Target, a DUF559 domain-containing protein from Phenylobacterium sp.: MPVTRITPKTRKRGQELRNEMTPPERKLWTQLKVLKEQGLKFRRQAPIGPYIADFVCFTEKLVVELDGDSHGSNESQMHDSVRDEFLQQQGFQVLRIPNSEVNRNLNGVVETILSELKNDSA

Starting minibinder: MELIFPLPKGYFVILKEKMKGLFLLNLAIRDKKTKEIYYFTARLVPKKDAIKAYNKNIKKYKKLIQ

Backbone model:
Amino acid sequence: MPVTRITPKTRKRGQELRNEMTPPERKLWTQLKVLKEQGLKFRRQAPIGPYIADFVCFTEKLVVELDGDSHGSNESQMHDSVRDEFLQQQGFQVLRIPNSEVNRNLNGVVETILSELKNDSA
Amino acid sequence: MELIFPLPKGYFVILKEKMKGLFLLNLAIRDKKTKEIYYFTARLVPKKDAIKAYNKNIKKYKKLIQ
Repeated sequence: MPVTRITPKTRKRGQELRNEMTPPERKLWTQLKVLKEQGLKFRRQAPIGPYIADFVCFTEKLVVELDGDSHGSNESQMHDSVRDEFLQQQGFQVLRIPNSEVNRNLNGVVETILSELKNDSA
Repeated sequence: MELIFPLPKGYFVILKEKMKGLFLLNLAIRDKKTKEIYYFTARLVPKKDAIKAYNKNIKKYKKLIQ
């Protein structure tokens, strides 16, 4: 699949989405933005090729995706696989987290993200 | 570095360094049966703010858990 240039329209859409966070997105974002104090700057709703990533740290090449709790959907699995493959081809590691985990176990979610980031900290 | 402050009814406020200069602040309770810790809140705090945030949470939860 050819990667199209990021256009001004795609950039503007990312900015508009940043103003409308779901509750689990808000919970996680509040934690991730603290990481800039450690040089680990996250962006939310950031364009990467044809996709908009929920959260991305470009320097560490880590994408964090929050998923709805729709278990057993074959269509959801296929869509996520295509998206994940593209992001991985661009050099990103994709960490996919159910919304329920953010609500139920924010501490565990934060610990997991920190664990992924420690491998790239120098 | 790890600081733990016990609160009434078995709750704790915990401050633990996770990376150099970065702390994780929690309100938690220990399950008497399993001994596992259940975390109610999670907040990353830079070192410069860590003790202040820890003390502020202790004051807050003392009032709420009385």

All structures and binding outcomes here are computational predictions, and none has been measured.

## Candidate 1: K18I

The starting design is the first template, the best design so far against which a candidate is compared. Binder Lys18, on strand 2, forms a salt bridge with target Glu111, rests against Leu114 and makes a backbone hydrogen bond to Lys118. K18I is strongly disfavored by the calculation.

No reliable bound pose emerges. Isoleucine is shorter, branched and uncharged, so losing the partner for Glu111 is a likely cause.

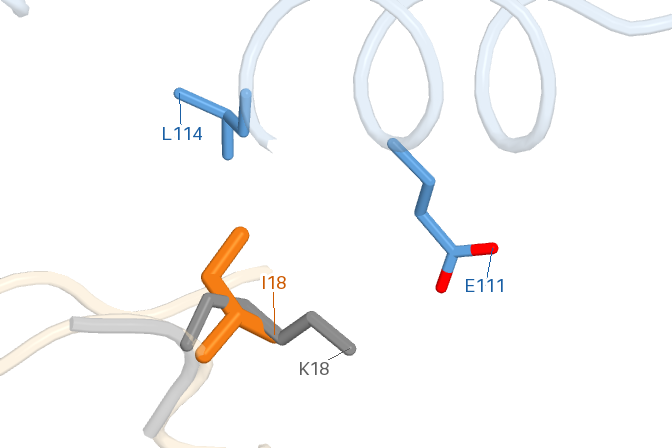
K18I beside target Glu111 and Leu114, with the old side chain in gray, the new one in orange and target residues in blue. Dashes in these pictures mark polar contacts in a single prediction; the discussion ignores those that don't recur across predictions.

## Candidate 2: P46L

Binder Pro46, on strand 5, lies against target Val34 and Glu37. With leucine here, predicted affinity is higher, and P46L enters the template.

Leucine touches the same residues. Elsewhere, binder Leu22 gains contact with target Leu35, while binder Gly21 loses its backbone hydrogen bond to target Gln38. The larger nonpolar side chain may cover Val34 better, or removing proline's backbone constraint may let the strand settle more comfortably.

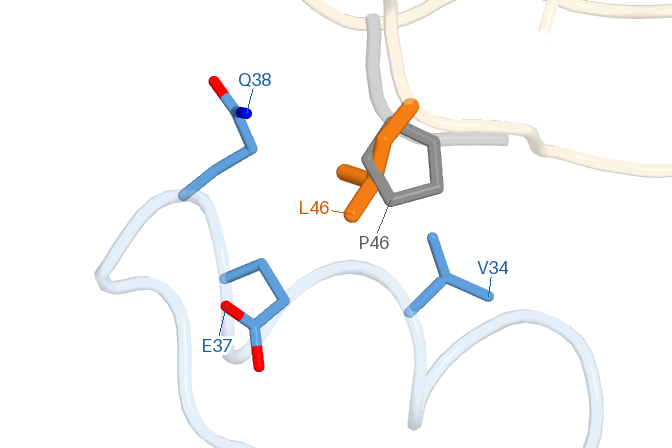
P46L with target Val34, Glu37 and Gln38.

## Candidate 3: L44R

Binder Leu44, also on strand 5, nestles among target Gln31, Val34, Leu35 and Val110, with a backbone hydrogen bond to Gln31. The arginine candidate ranks far lower than the template.

The complex cannot be modelled with confidence. This site is largely hydrophobic, and arginine would probably have to bury its charge there without a compensating partner.

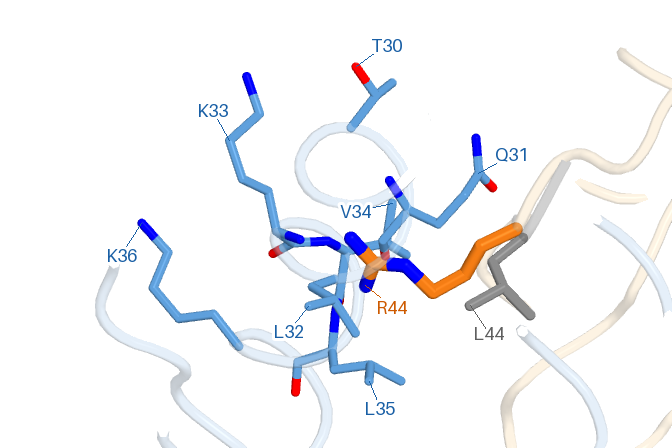
L44R laid onto the template's pose, with target residues Thr30 through Lys36.

## Candidate 4: A42Q

Binder Ala42 sits in the loop before strand 5, in contact with target Leu106 and Asn107. A42Q is expected to reduce affinity sharply.

The prediction gives no dependable binding arrangement. Alanine's side chain is only a methyl group, so its contacts imply a close approach to the target helix. There may be no room for glutamine.

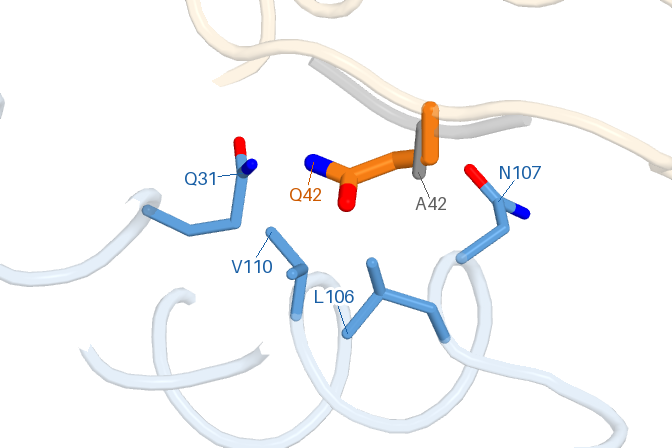
A42Q superimposed on the template's pose, near target Gln31, Leu106, Asn107 and Val110.

## Candidate 5: L44W

Tryptophan replaces binder Leu44 in the patch formed by target Gln31, Val34, Leu35 and Val110. The substitution is predicted to be highly deleterious.

The binder's placement becomes uncertain. Since tryptophan is hydrophobic, the failure suggests that shape matters as well as polarity: a broad, rigid indole probably cannot fit where leucine does.

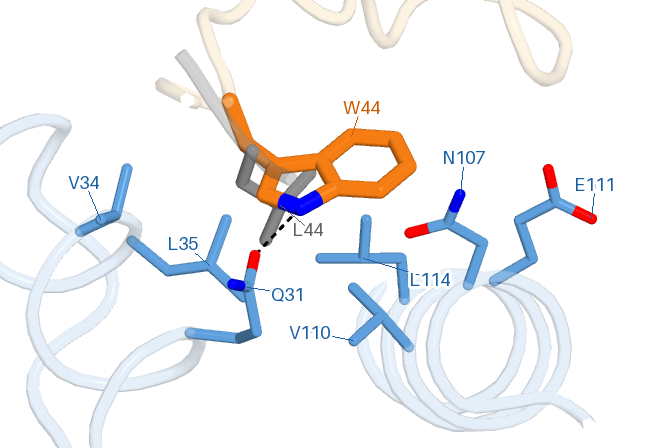
L44W among target Gln31, Val34, Leu35, Asn107, Val110, Glu111 and Leu114.

## Candidate 6: A42W

Binder Ala42, the small loop residue against target Leu106 and Asn107, becomes tryptophan. Predicted affinity is much lower.

As with glutamine, no convincing pose is found. An aromatic ring could in principle cover more of Leu106, but in a tight space it more likely holds the two proteins apart.

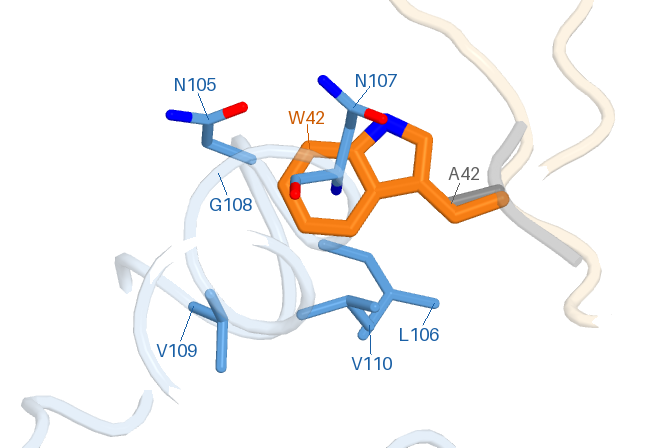
A42W placed on the template's pose, with target residues Asn105 through Val110.

## Candidate 7: Y39E

Binder Tyr39, on strand 4, leans on target Asn107. The calculation strongly disfavors glutamate in its place.

Glu39 keeps that contact and even adds a hydrogen bond to Asn107, so the contacts alone do not explain the drop. The bond may be too little to repay the loss of a broad aromatic surface and the cost of stripping water from a carboxylate.

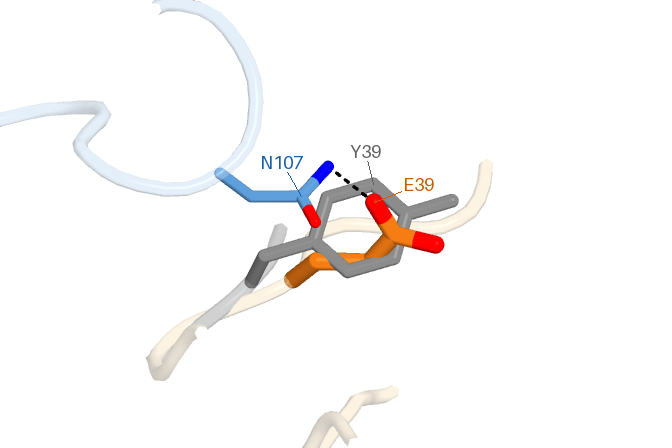
Y39E next to target Asn107.

## Candidate 8: L24K

Binder Leu24, on strand 3, presses against target Glu111. L24K ranks well below the template, by a large margin.

No trustworthy complex is obtained. Although lysine could in principle pair with Glu111, binder Lys18 already does so. Position 24 may instead need to supply nonpolar surface along this helix, where a second positive charge would be poorly accommodated.

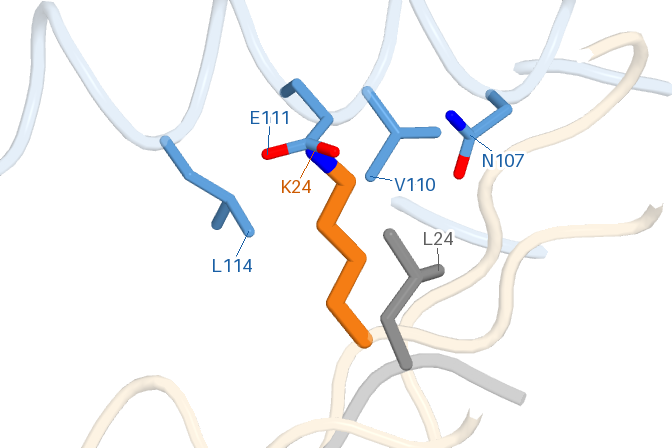
L24K overlaid on the template's pose, with target Asn107, Val110, Glu111 and Leu114.

## Candidate 9: N26S

Binder Asn26, further along strand 3, hydrogen bonds to target Asn107. Serine is predicted to be neutral here, and the template keeps asparagine.

Ser26 also hydrogen bonds to Asn107, which probably explains the tolerance: a small hydroxyl can stand in for the amide. Nearby, binder Leu24 picks up contact with target Val110, and binder Leu22 loses contact with target Leu35.

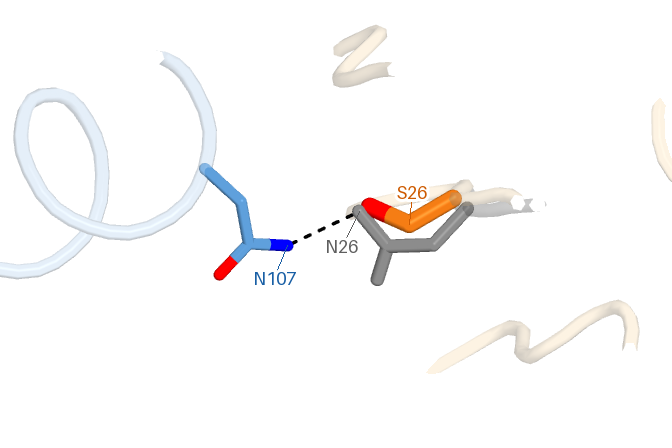
N26S and target Asn107.

## Candidate 10: K18R

In the current template, binder Lys18 pairs with target Glu111 and touches Leu114. Predicted affinity is essentially unchanged with arginine, so lysine stays.

Arg18 preserves both interactions. It also makes a backbone hydrogen bond to target Lys118, while bringing its positive charge near that residue's own. These effects may offset each other, and either long basic side chain appears able to serve Glu111.

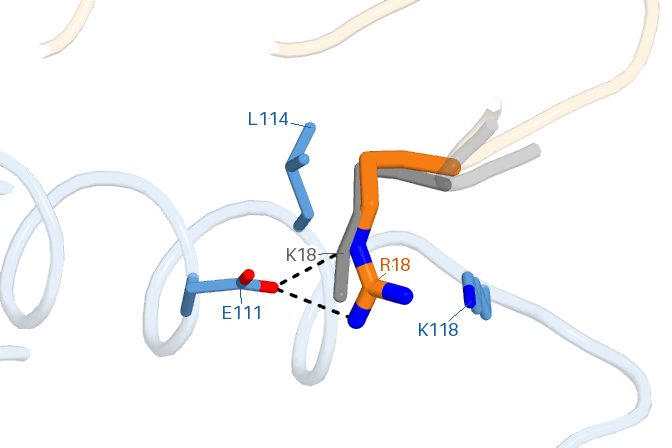
K18R with target Glu111, Leu114 and Lys118.

## Candidate 11: L44S

Serine takes the place of binder Leu44, which contacts target Gln31, Val34, Leu35 and Val110. A large reduction in affinity is expected.

The model fails to settle on a credible pose. Serine could still offer the backbone hydrogen bond to Gln31, but it is small and polar and would probably leave the hydrophobic patch unfilled.

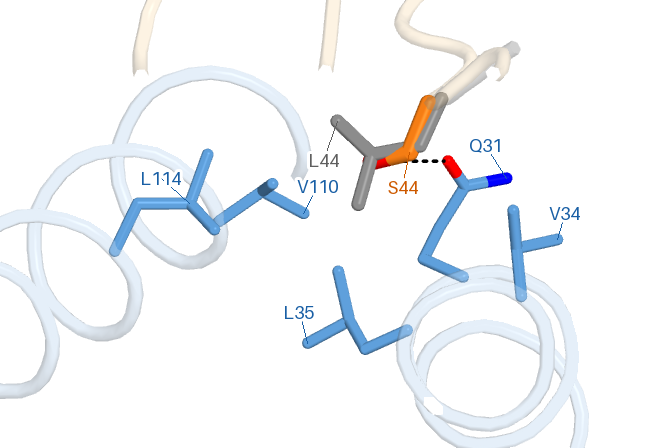
L44S with target Gln31, Val34, Leu35, Val110 and Leu114.

## Candidate 12: K18M

Binder Lys18, which bridges to target Glu111 and lies along Leu114, becomes methionine. This candidate ranks far lower.

Met18 touches Glu111 and Leu114 and makes a backbone hydrogen bond to Lys118, but the salt bridge is gone. Binder Leu24 also trades its contact with target Glu111 for one with Val110. Methionine resembles lysine in reach and flexibility, so this result, alongside those for isoleucine and arginine, points to positive charge as the key property.

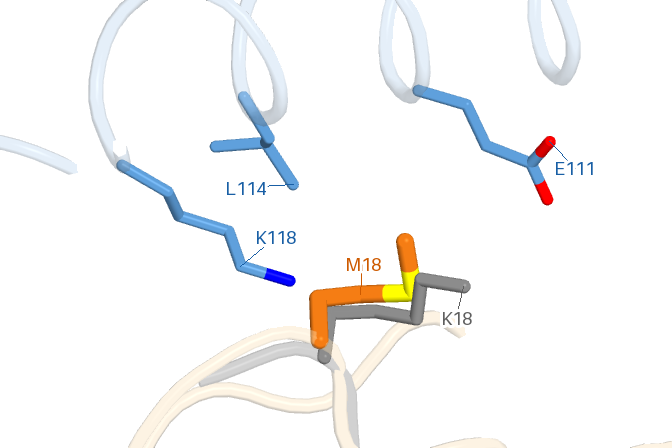
K18M beside target Glu111, Leu114 and Lys118.

## Candidate 13: Y39A

Y39A removes the ring of binder Tyr39, which rests on target Asn107. The substitution is predicted to be deleterious, though less so than Y39E.

Ala39 still reaches Asn107, presumably over a smaller area. Both substitutions are consistent with a useful role for the ring, whether in covering the target or supporting the binder's sheet. Glutamate's charge may account for its extra penalty.

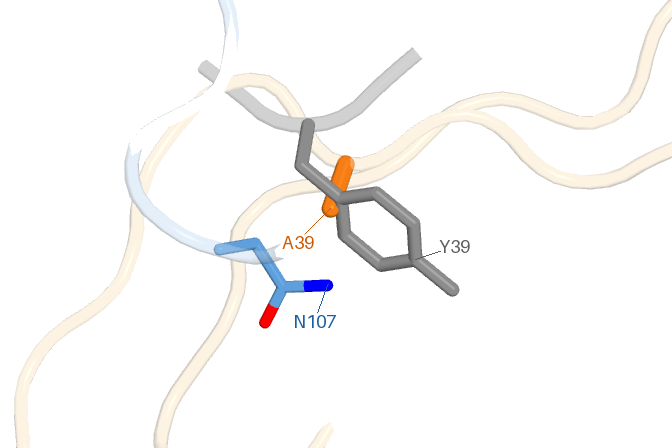
Y39A alongside target Asn107.

## Candidate 14: K20Y

Binder Lys20, in the loop between strands 2 and 3, only grazes target Gln38. With tyrosine, predicted affinity is lower.

Tyr20 is just as marginal a neighbor of Gln38, and the contacts offer no explanation. A flexible, charged residue may simply suit this loop better than an aromatic one.

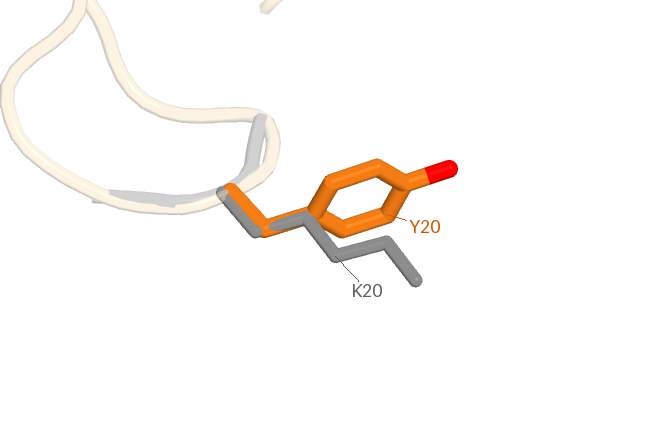
K20Y, with no target residue near enough to be drawn.

## Candidate 15: A42L

Leucine replaces binder Ala42 opposite target Leu106 and Asn107. A42L is heavily disfavored by the calculation.

Once more the bound arrangement is unresolved. Polar, aromatic and aliphatic replacements all give the same result, and all are larger than alanine. Lack of space is the simplest inference.

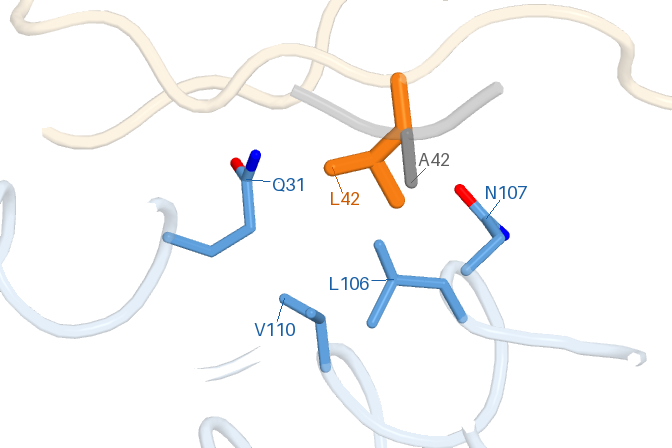
A42L laid onto the template's pose, with target Gln31, Leu106, Asn107 and Val110.

## Candidate 16: R43D

Binder Arg43, on strand 5 between Ala42 and Leu44, makes only glancing contact with target Gln31. Reversing its charge is expected to enhance affinity, and R43D joins P46L in the template.

Asp43 likewise only brushes Gln31, so direct contacts do not account for the gain. One possibility is that removing positive charge from this lysine-rich binder eases longer-range repulsion from basic residues on the target.

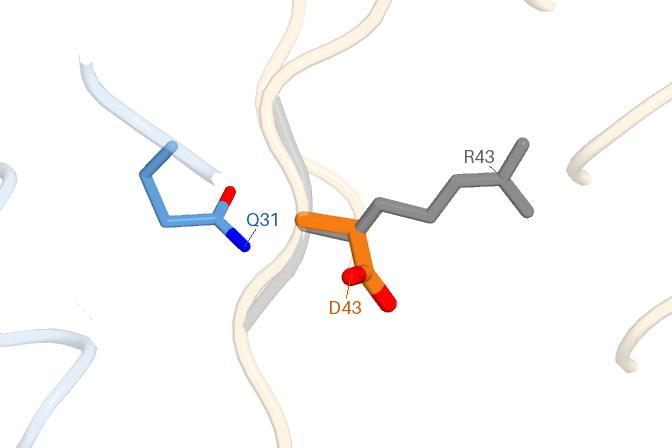
R43D near target Gln31.

## Candidate 17: L44M

Methionine is substituted for binder Leu44, amid target Gln31, Val34, Leu35 and Val110. Predicted affinity falls far below that of the template.

Met44 retains these contacts and the backbone hydrogen bond to Gln31, and it extends to target Leu114. Binder Asp43 also gains a hydrogen bond to Gln31. The added contacts leave the loss unexplained, though leucine's compact, branched shape may fit better than a longer, more flexible chain.

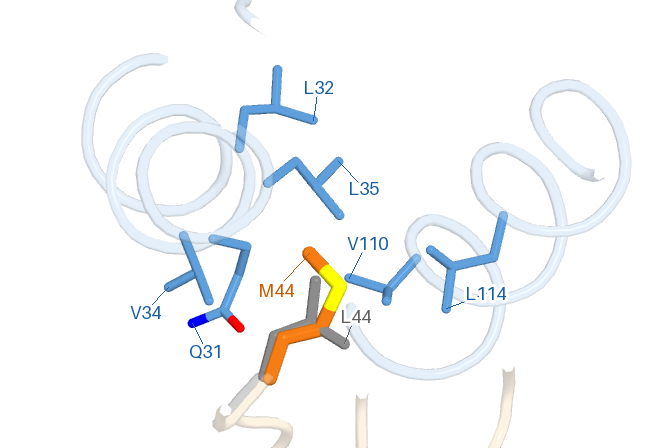
L44M among target Gln31, Leu32, Val34, Leu35, Val110 and Leu114.

## Candidate 18: L3I

Binder Leu3, on strand 1, has no consistent contact with the target. The isoleucine candidate ranks level with the template and is not carried forward.

Ile3 makes no lasting contact either. Exchanging similar hydrophobic residues away from the binding surface probably changes little.

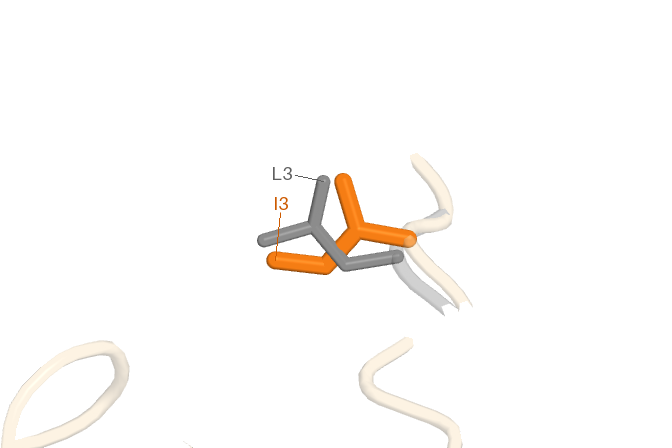
L3I, with no target residue close enough to show.

## Candidate 19: I37T

Binder Ile37, on strand 4, does not steadily touch the target. I37T is predicted to be neutral, and the template retains isoleucine.

Thr37 also stays off the interface. Threonine is more polar but shares the beta-branching that suits a strand, which may be why it is tolerated.

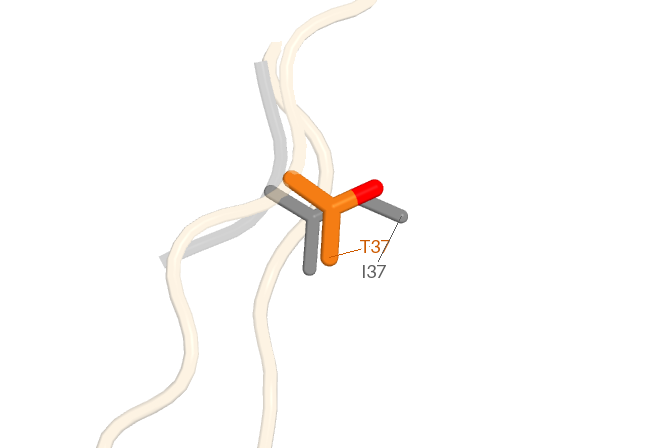
I37T, with no target residue within drawing range.

## The final design and the target's preferences

The best design overall is candidate 16, which carries P46L and R43D: MELIFPLPKGYFVILKEKMKGLFLLNLAIRDKKTKEIYYFTADLVLKKDAIKAYNKNIKKYKKLIQ

It ranks far higher than the starting design, and its interface is predicted with confidence.

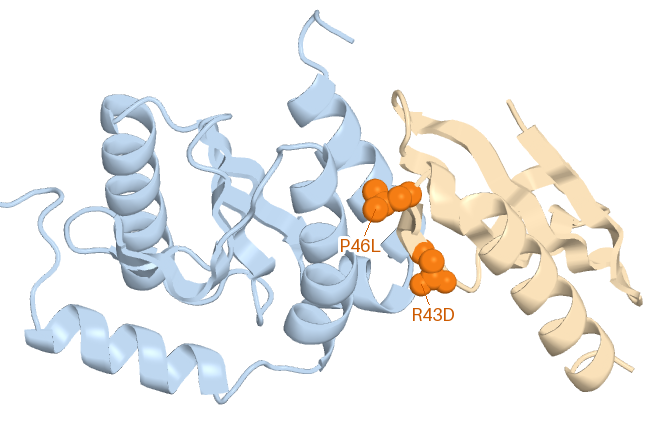
The whole final complex, with the target in pale blue, the binder in pale orange and the side chains that differ from the start as orange spheres.

The predictions favor a binder that lays its strands across two helical stretches of the target, one running from Gln31 to Gln38 and the other from Leu106 to Lys118. Binder Leu44 spans them, contacting target Gln31, Val34, Leu35 and Val110. Leucine is strongly preferred over every alternative tried, including methionine. Binder position 42, against target Leu106 and Asn107, favors a side chain as small as alanine. In the final model, the backbones of both Ala42 and Leu44 hydrogen bond to target Gln31.

Target Glu111 is best matched by a long, positive side chain at binder position 18, either lysine or arginine, with leucine rather than lysine at position 24. Around target Asn107, the calculations favor tyrosine at binder position 39 and accept asparagine or serine as the hydrogen-bonding residue at 26. Leucine is preferred to proline at binder position 46, against target Val34 and Glu37. Aspartate is preferred to arginine at 43, for reasons that remain unclear. Binder Met19, against target Leu114 and Lys118, and binder Leu22, against target Leu35 and Gln38, complete the interface but are untested.

The predictions argue against adding bulk at binder position 42, replacing Leu44, removing the charge at 18, introducing lysine at 24, giving up the ring at 39 or placing tyrosine at 20. They also caution against judging a substitution by added contacts, since Y39E and L44M both gain interactions while their predicted affinity drops sharply.